Interviewer: The target is an HTH marR-type domain-containing protein, with this sequence: MEHKKLQPIDLEVLLALNKQAYLPKTADEISKNLNIDYTYTLKIFKKLEAKGLCSQWVVNKKRERDKKDNYFKVAYLNNLGKDLCIYLKALKAAKNHKKDQL

The starting binder is an antibody Fv, numbered sequentially along each chain: VH: EVQLVQSGAEVKKPGSSVKVSCKASGGNFSDYPHSWVRQAPGQGLEWMGGIFPFIDTTNYAQKFQGRVTITADESTSTAYMELSSLRSEDTAVYYCARGNDQPLSFDIWGQGTLVTVSS VL: NFMLTQPHSVSESPGKTVTISCTRSSGSITSSSVYWYQQRPGSAPTTVIYRDSNRPSGVPDRFSGSIDSSSNSASLTISGLKTEDEADYYCQSFDRSFAALVFGGGTKLTVL

Predicted complex (target, then binder):
């Protein structure tokens, strides 16, 4: 099975999932926050899950008034995903330290 | 089952360079960071730097910045560490290591490569 | 970079309990996870604790890890000491400011 490299937008989704990481995030809120297509967000969730960086599932919350199904795709970083976010943020901070030393 | 197999021991003169290889078995090479850690005789472990192939990033400890180069060849699942301008205090066992589920740690270690720097 | 300070050596008798400390010099010990490695002579290190307090499969439950934020330290505790526990032990963490992995100086555990 081929493993594809993460693109910049994949890393942005990963970092967005890391904001208040104890809360699963819906694909709808991620797509709105990053201003990207909803279906494309779902593809990114699949890619991140395939690389072991998150888990995803569907939640059904019936609406109170009419009892209609209301499905949400959610994703949640696992430890590998959270650690990659820590590393990515640290690389940015390390770059800033080198600039400050000049 | 993942194994890291390193190249053999080397004897080098001061001022020269050494390049140690680390071949990973078991696939998924590009999904994990690979680090280099050295240990001088009777001394502790010292992180030198590492590479994350799937995001094309490399980072080095400040002490080795400018002397160490870490690269990877994904087609052969092999990581490399090159240390230049060798001095006698660079005599050490050099380990490659990676995390399995923990990218900021080391679950899998190579057998070590002794590099001796002497006149 | 911060430093992780460990005692140079500790010793204790078989069946007893030993605790190895790992104190962080600057910034909080809780800012990154702490890992512990065992290294027997002539061998590569192996992980005995990951993410502060978890044991990998195959590591006996007499090995435990903990964090004490008030002393800015992590600890490895080995109960029911056995002679095969005689080894060097290293803590390790991550420096977020420099994107660097940092090892403690190591502790030689002697079981007498």
């Amino acid at each position: 099975m081929e493993h594809k490299k993460l693109q910049p937008i994949d890393l942005e989704v990963l970092l967005a999932l890391n904001k208040q990481a104890y809360l699963p995030k819906t694909a709808d809120e991620i797509s709105k926050n990053l201003n990207i297509d909803y279906t494309y967000t779902l593809k990114i969730f699949k890619k991140l899950e395939a690389k072991g960086l998150c888990s995803q599932w569907v939640v059904n919350k019936k609406r109170e008034r009419d009892k209609k199904d209301n499905y949400f795709k959610v994703a949640y970083l696992n430890n590998l995903g959270k650690d990659l976010c820590i590393y990515l943020k640290a690389l940015k901070a390390a770059k800033n330290h080198k600039k400050d030393q000049l | 089952e993942v194994q890291l197999v390193q190249s053999g021991a080397e004897v080098k003169k001061p001022g020269s360079s050494v390049k140690v290889s680390c071949k990973a078995s078991g696939g998924n090479f590009s999904d994990y960071p690979h680090s280099w850690v050295r240990q001088a005789p009777g001394q502790g472990l010292e992180w030198m730097g590492g590479i994350f192939p799937f995001i094309d990033t490399t980072n080095y400890a400040q002490k080795f910045q400018g002397r160490v180069t870490i690269t990877a060849d994904e087609s052969t699942s092999t990581a490399y560490m090159e240390l230049s301008s060798l001095r006698s205090e660079d005599t050490a066992v050099y380990y490659c290591a990676r995390g399995n589920d923990q990218p900021l740690s080391f679950d899998i270690w190579g057998q070590g490569t002794l590099v001796t720097v002497s006149s | 970079n911060f430093m992780l300070t460990q005692p140079h050596s500790v010793s204790e008798s078989p069946g007893k309990t030993v605790t190895i400390s790992c104190t962080r010099s600057s910034g909080s010990i809780t800012s990154s996870s702490v890992y512990w490695y065992q290294q027997r002579p002539g061998s590569a290190p192996t992980t005995v604790i990951y993410r502060d307090s978890n044991r990998p499969s195959g590591v006996p439950d007499r090995f435990s890890g903990s964090i004490d934020s008030s002393s800015n330290s992590a600890s490895l505790t080995i109960s029911g000491l056995k002679t095969e526990d005689e080894a060097d032990y290293y803590c390790q963490s991550f420096d977020r400011s420099f994107a660097a992995l940092v090892f403690g100086g190591g502790t030689k555990l002697t079981v007498l």

Where do they meet?

Designer: Mostly along a target helix running from Asn79 to His97, where both antibody chains make contact. The heavy chain also reaches the target's Lys51 and a loop carrying Lys5 and Leu6. All structures and binding effects discussed here are computed rather than measured.

Interviewer: What happens with leucine in place of heavy-chain Phe54?

Designer: It is predicted to bind far better. This CDR-H2 residue keeps its backbone hydrogen bond and packing with target Leu6, but now lies against target Lys51 instead of Leu84, which heavy-chain Ile55 takes over. The smaller side chain may let the loop settle more snugly. This variant becomes the working design.

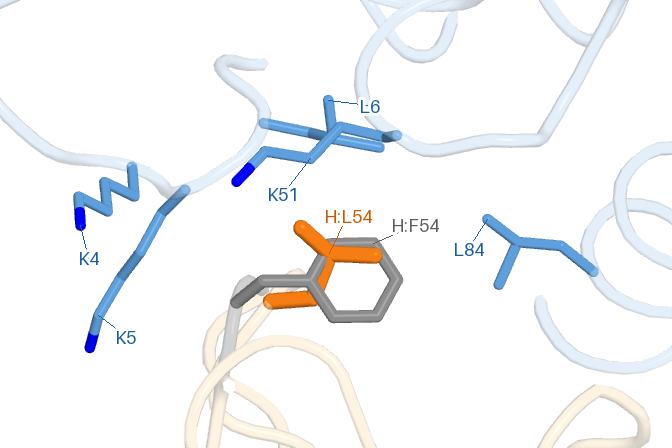
Leucine (orange) in place of heavy-chain Phe54 (gray), with target Lys5, Leu6, Lys51 and Leu84 in blue. Here and below, any dashes link polar atoms that lie close in one sampled model; the text goes by what most predictions agree on, which may be fewer bonds.

Interviewer: And glycine in place of light-chain Ser97?

Designer: Predicted binding hardly changes. In the working design this CDR-L3 serine only grazes the target helix, while glycine makes a backbone hydrogen bond to target Ala94. That brings no evident benefit, so serine stays.

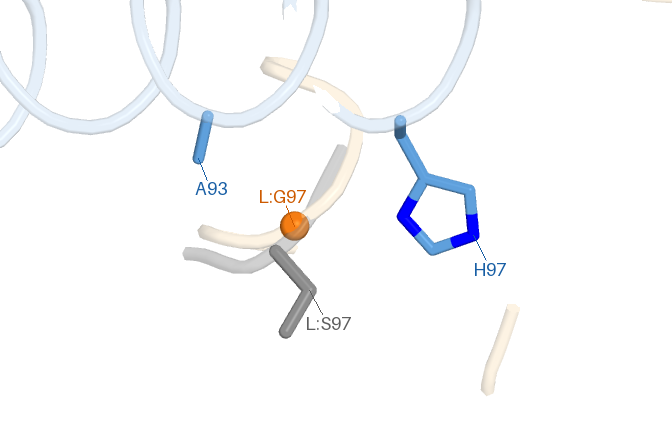
Glycine in place of light-chain Ser97, with target Ala93 and His97.

Interviewer: What about isoleucine in place of heavy-chain Asn59?

Designer: That variant is expected to be a weaker binder. Both side chains rest against target Leu91, so the contacts don't explain why. Asparagine is kept.

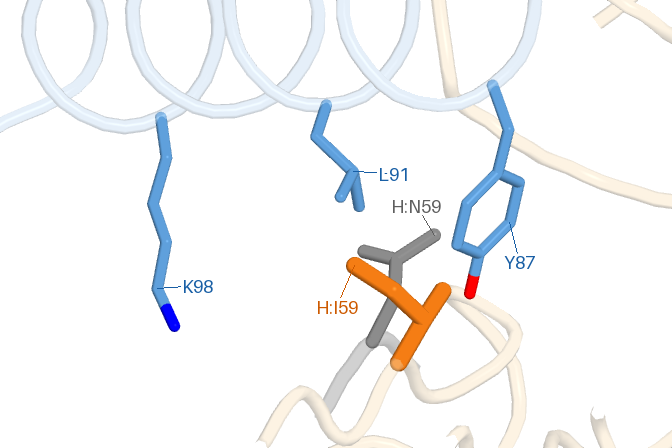
Isoleucine in place of heavy-chain Asn59, with target Tyr87, Leu91 and Lys98.

Interviewer: How does valine in place of heavy-chain Leu54 fare?

Designer: It is predicted to be tolerated, with no gain. The shorter valine touches target Leu6 and Gln7, giving up Lys51 and the backbone hydrogen bond, and neighboring binder residues lose helix contacts. Heavy-chain Asp31 and Pro33 may compensate by engaging target Leu6 and Tyr87, respectively. Leucine stays.

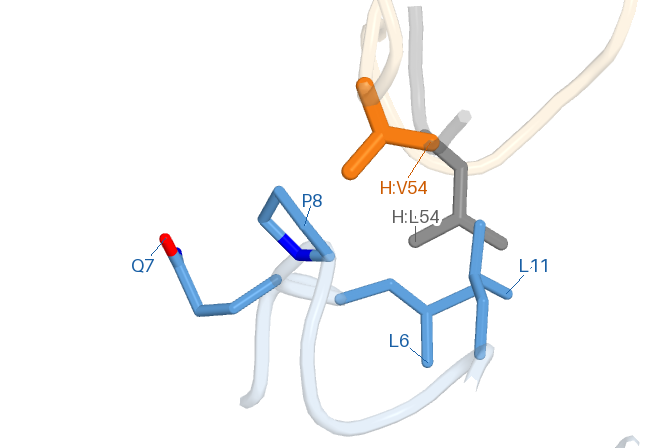
Valine in place of heavy-chain Leu54, with the old binder overlaid on the new pose beside target Leu6, Gln7 and Leu11.

Interviewer: And tyrosine in place of heavy-chain Ile55?

Designer: The swap is computed to be unfavorable. Isoleucine sits against target Leu6, Leu84 and Tyr87. With tyrosine the antibody docks differently, and the new side chain meets target Leu11, Leu15, Leu88 and Lys92 and hydrogen-bonds to Glu12. The ring is probably too large for the original space, and isoleucine remains.

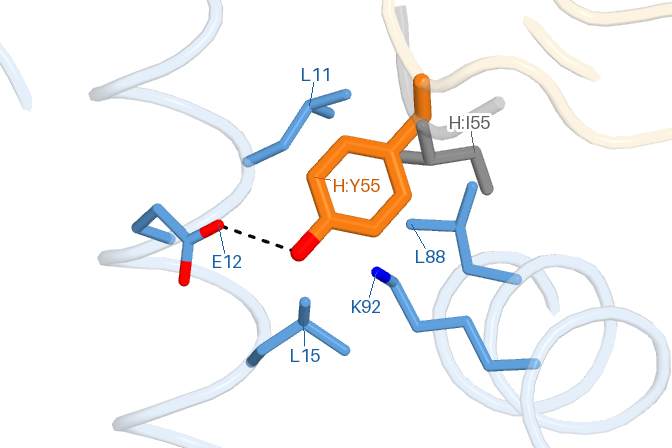
Tyrosine in place of heavy-chain Ile55, with the old binder overlaid on the new pose beside target Leu11, Glu12 and Leu88.

Interviewer: What does glycine in place of heavy-chain Gln102 do?

Designer: It is predicted to bind better, and joins the working design. This CDR-H3 glutamine only brushes target Leu80 and Asp83, and glycine brushes just Leu80. However, heavy-chain Pro103 trades target Leu80 for Tyr87, and heavy-chain Asn59 gains a hydrogen bond to that tyrosine. Glycine's small size or backbone freedom may let these other residues fit better.

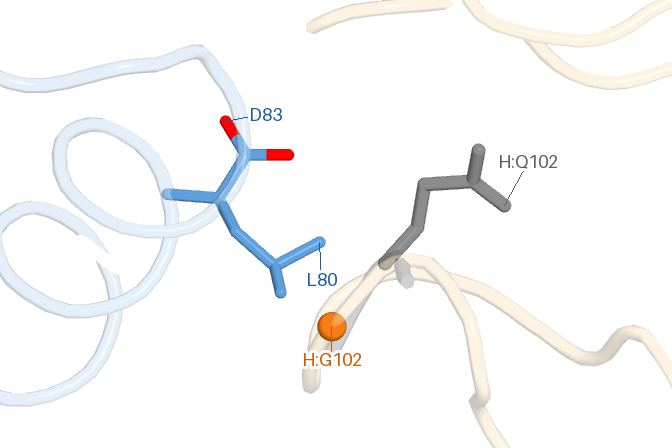
Glycine in place of heavy-chain Gln102, with target Leu80 and Asp83.

Interviewer: What about asparagine in place of light-chain Ser97?

Designer: The swap is computed to be neutral. Serine now has a backbone hydrogen bond with target His97, and asparagine, also small and polar, preserves it. The working design keeps serine.

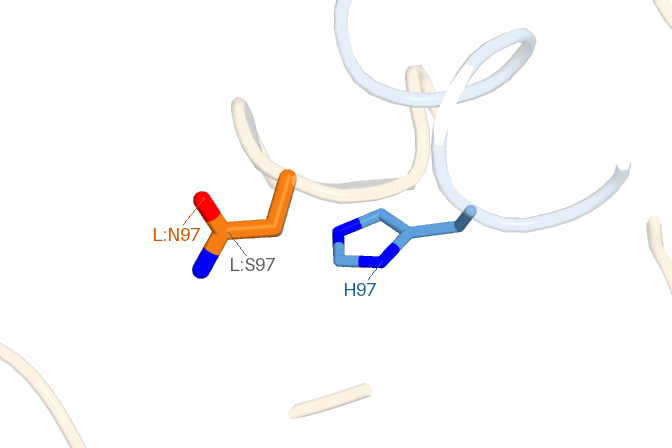
Asparagine in place of light-chain Ser97, with target His97.

Interviewer: And glutamine in place of light-chain Ser97?

Designer: Binding is expected to be about the same. The longer glutamine loses the bond with target His97 and merely skims the helix, suggesting that this bond contributes little. It is not carried forward.

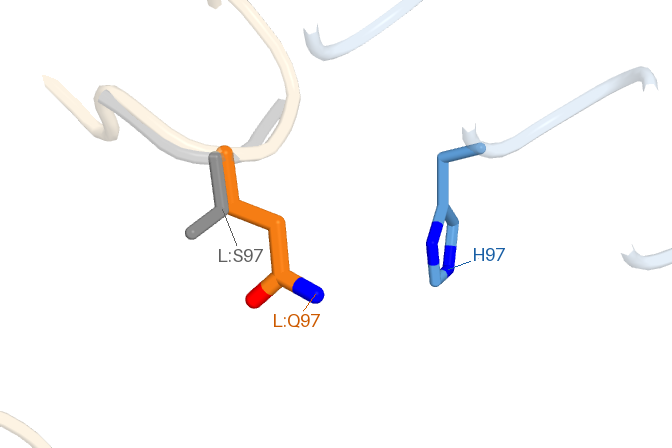
Glutamine in place of light-chain Ser97, with target His97.

Interviewer: How about lysine in place of heavy-chain Leu104?

Designer: That is predicted to be damaging. This CDR-H3 leucine lies across target Asp83, Ile86 and Tyr87. Lysine forms a salt bridge with Asp83 but leaves the other two, and other contacts disappear, including heavy-chain Asn59's hydrogen bond. The charge pair apparently cannot repay the lost hydrophobic packing, so leucine stays.

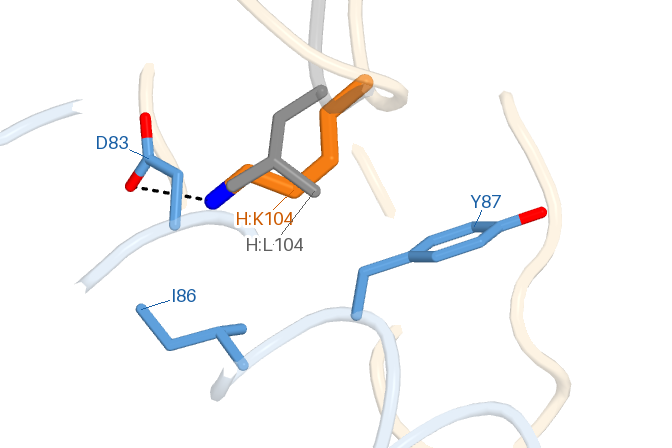
Lysine in place of heavy-chain Leu104, with target Asp83, Ile86 and Tyr87.

Interviewer: What comes of tryptophan in place of heavy-chain Asn100?

Designer: It is predicted to bind worse and is set aside. Either residue scarcely reaches target Leu80, but with tryptophan the bond between heavy-chain Asn59 and target Tyr87 is lost. The bulky ring may act indirectly by disturbing CDR-H3.

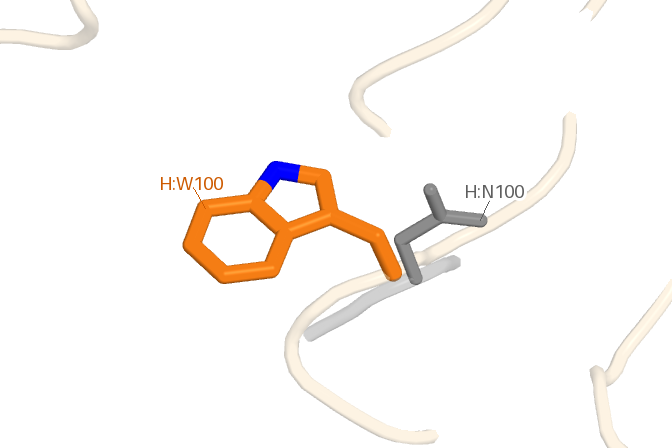
Tryptophan in place of heavy-chain Asn100, with no target residue near enough to draw.

Interviewer: And serine in place of light-chain Arg96?

Designer: The prediction is essentially unchanged. Arginine leans on target Ile86, whereas the short serine only grazes Ala90 and Ala93. Other binder residues still cover Ile86, which may make this contact dispensable. Arginine remains.

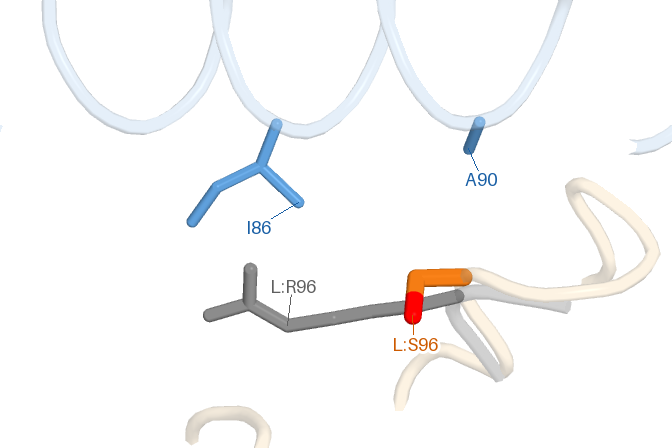
Serine in place of light-chain Arg96, with target Ile86 and Ala90.

Interviewer: What about arginine in place of light-chain Phe98?

Designer: It is predicted to be tolerated, without improving on the working design. Phenylalanine's packing against target His97 goes, as does light-chain Ser97's hydrogen bond, and arginine hardly reaches target Ala94. This end of the helix seems to matter little.

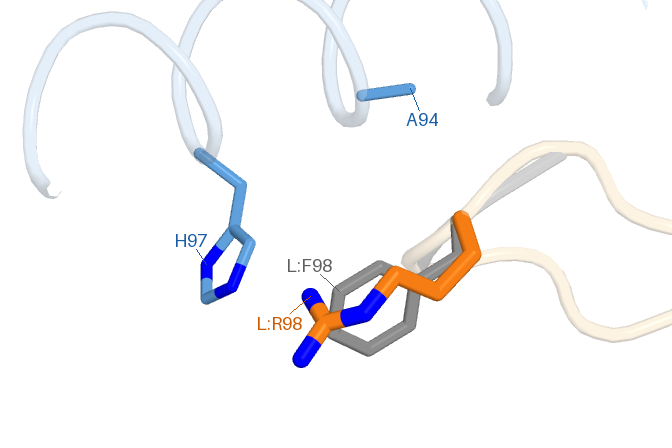
Arginine in place of light-chain Phe98, with target Ala94 and His97.

Interviewer: How does threonine in place of light-chain Arg51 fare?

Designer: The variant is expected to bind about equally well. This CDR-L2 arginine touches target Asn79 and forms a salt bridge with Asp83, while threonine makes no lasting contact. Pulling charges out of water costs energy, which may cancel what the bridge offers. With nothing gained, arginine stays.

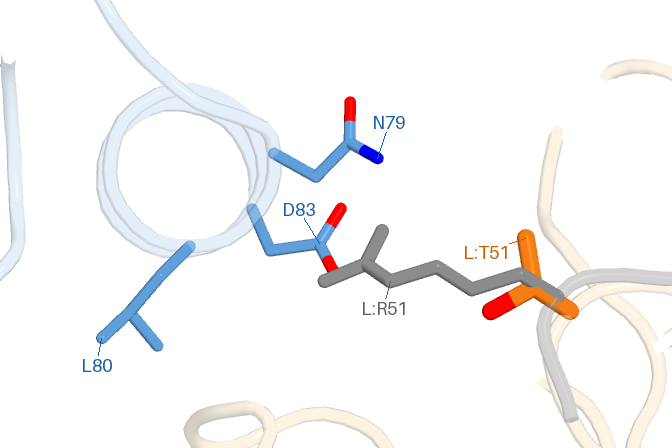
Threonine in place of light-chain Arg51, with target Asn79, Leu80 and Asp83.

Interviewer: And serine in place of heavy-chain Leu104?

Designer: A weaker binder is expected. Serine holds none of leucine's contacts with target Asp83, Ile86 and Tyr87, and heavy-chain Asn59 again loses its hydrogen bond. Together with the lysine variant, this suggests that the position needs nonpolar bulk. Leucine is retained.

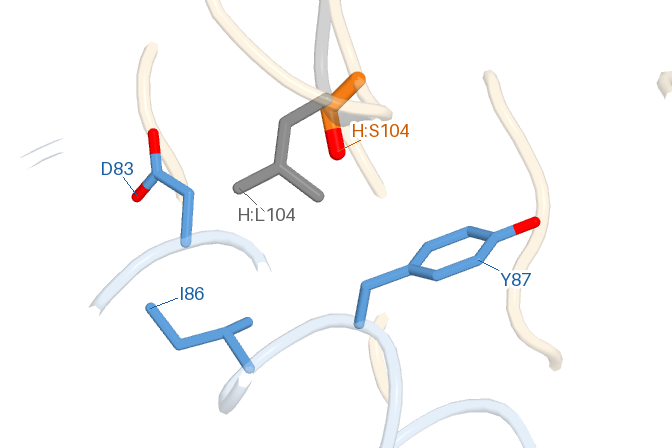
Serine in place of heavy-chain Leu104, with target Asp83, Ile86 and Tyr87.

Interviewer: What happens with leucine in place of light-chain Ala99?

Designer: It is predicted to bind far worse, so alanine stays. Both residues contact target Ala90 and Leu91, but with leucine, heavy-chain Phe52 comes off target Tyr87 and heavy-chain Asn59 comes off Leu91. Heavy-chain Asp101 also ends up near target Asp83, another negative charge. The added bulk plausibly wedges apart a close fit.

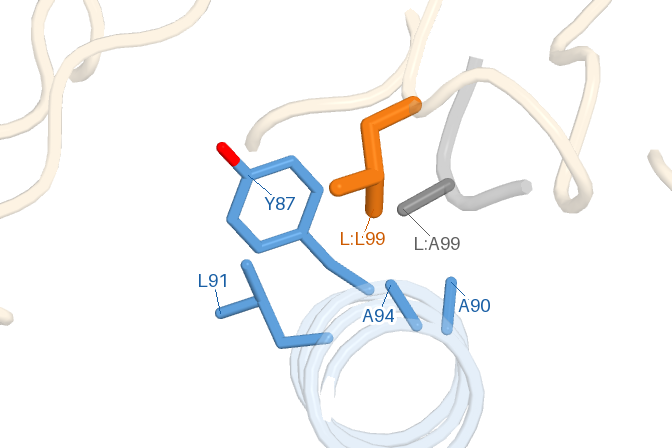
Leucine in place of light-chain Ala99, with target Tyr87, Ala90, Leu91 and Ala94.

Interviewer: How about tyrosine in place of heavy-chain Phe52?

Designer: Computed binding stays level. Either ring rests against target Leu84 and Tyr87, so the added hydroxyl appears to fit without contributing. The working design keeps phenylalanine.

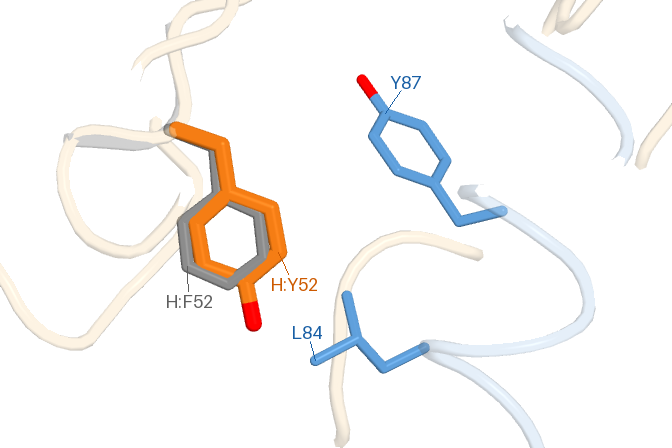
Tyrosine in place of heavy-chain Phe52, with target Leu84 and Tyr87.

Interviewer: And isoleucine in place of light-chain Phe94?

Designer: This swap is computed to be unfavorable and is not kept. The CDR-L3 ring spans target Ile86, Tyr87 and Ala90, while isoleucine only brushes the latter two. Heavy-chain Asn59 loses its hydrogen bond too, and contacts gained at the edges of the site don't compensate. Hydrophobicity without the ring's reach seems insufficient.

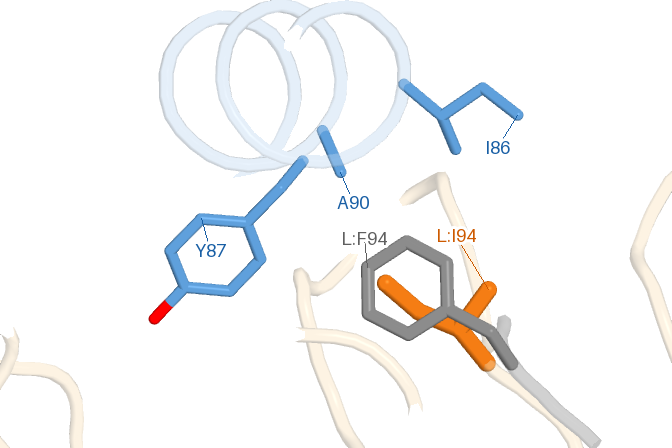
Isoleucine in place of light-chain Phe94, with target Ile86, Tyr87 and Ala90.

Interviewer: What about histidine in place of light-chain Ser97?

Designer: No real difference is predicted. Histidine gives up the backbone hydrogen bond with target His97 and lightly touches target Ala90, Ala93 and Ala94, consistent with a peripheral position. Serine stays.

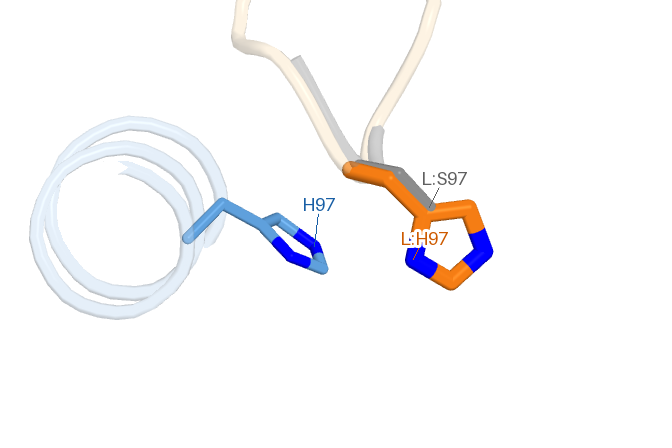
Histidine in place of light-chain Ser97, with target His97.

Interviewer: Which design comes out best overall?

Designer: The one with leucine in place of heavy-chain Phe54 and glycine in place of heavy-chain Gln102. It is predicted to bind far better than the start, with a confidently modelled interface. Its sequence is: VH: EVQLVQSGAEVKKPGSSVKVSCKASGGNFSDYPHSWVRQAPGQGLEWMGGIFPLIDTTNYAQKFQGRVTITADESTSTAYMELSSLRSEDTAVYYCARGNDGPLSFDIWGQGTLVTVSS VL: NFMLTQPHSVSESPGKTVTISCTRSSGSITSSSVYWYQQRPGSAPTTVIYRDSNRPSGVPDRFSGSIDSSSNSASLTISGLKTEDEADYYCQSFDRSFAALVFGGGTKLTVL

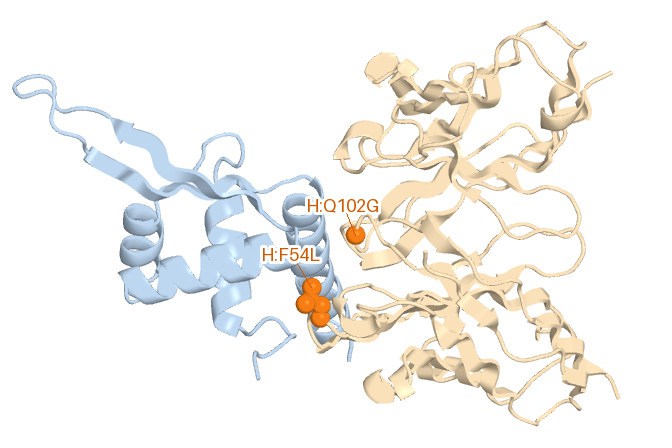
The final complex, with the target pale blue, the binder pale orange and the changed side chains as orange spheres.

Interviewer: So what does this target want from a binder?

Designer: The predictions favor closely fitted, mostly nonpolar packing around target Tyr87 and its neighbors Leu84, Ile86, Ala90 and Leu91. That means aromatic rings at heavy-chain 52 and light-chain 94, aliphatic bulk at heavy-chain 55 and 104, and a small residue at light-chain 99. Beside target Leu6, heavy-chain 54 does better with leucine or valine than with phenylalanine. Glycine is favored at heavy-chain 102 and asparagine at heavy-chain 59, whose hydrogen bond to target Tyr87 vanishes in several variants predicted to be weaker.

Light-chain 51, 96, 97 and 98 accept the swaps tried, without predicted gain. What the predictions disfavor is extra bulk at heavy-chain 55 or 100 and especially light-chain 99, or giving up central hydrophobic packing, even in exchange for a salt bridge.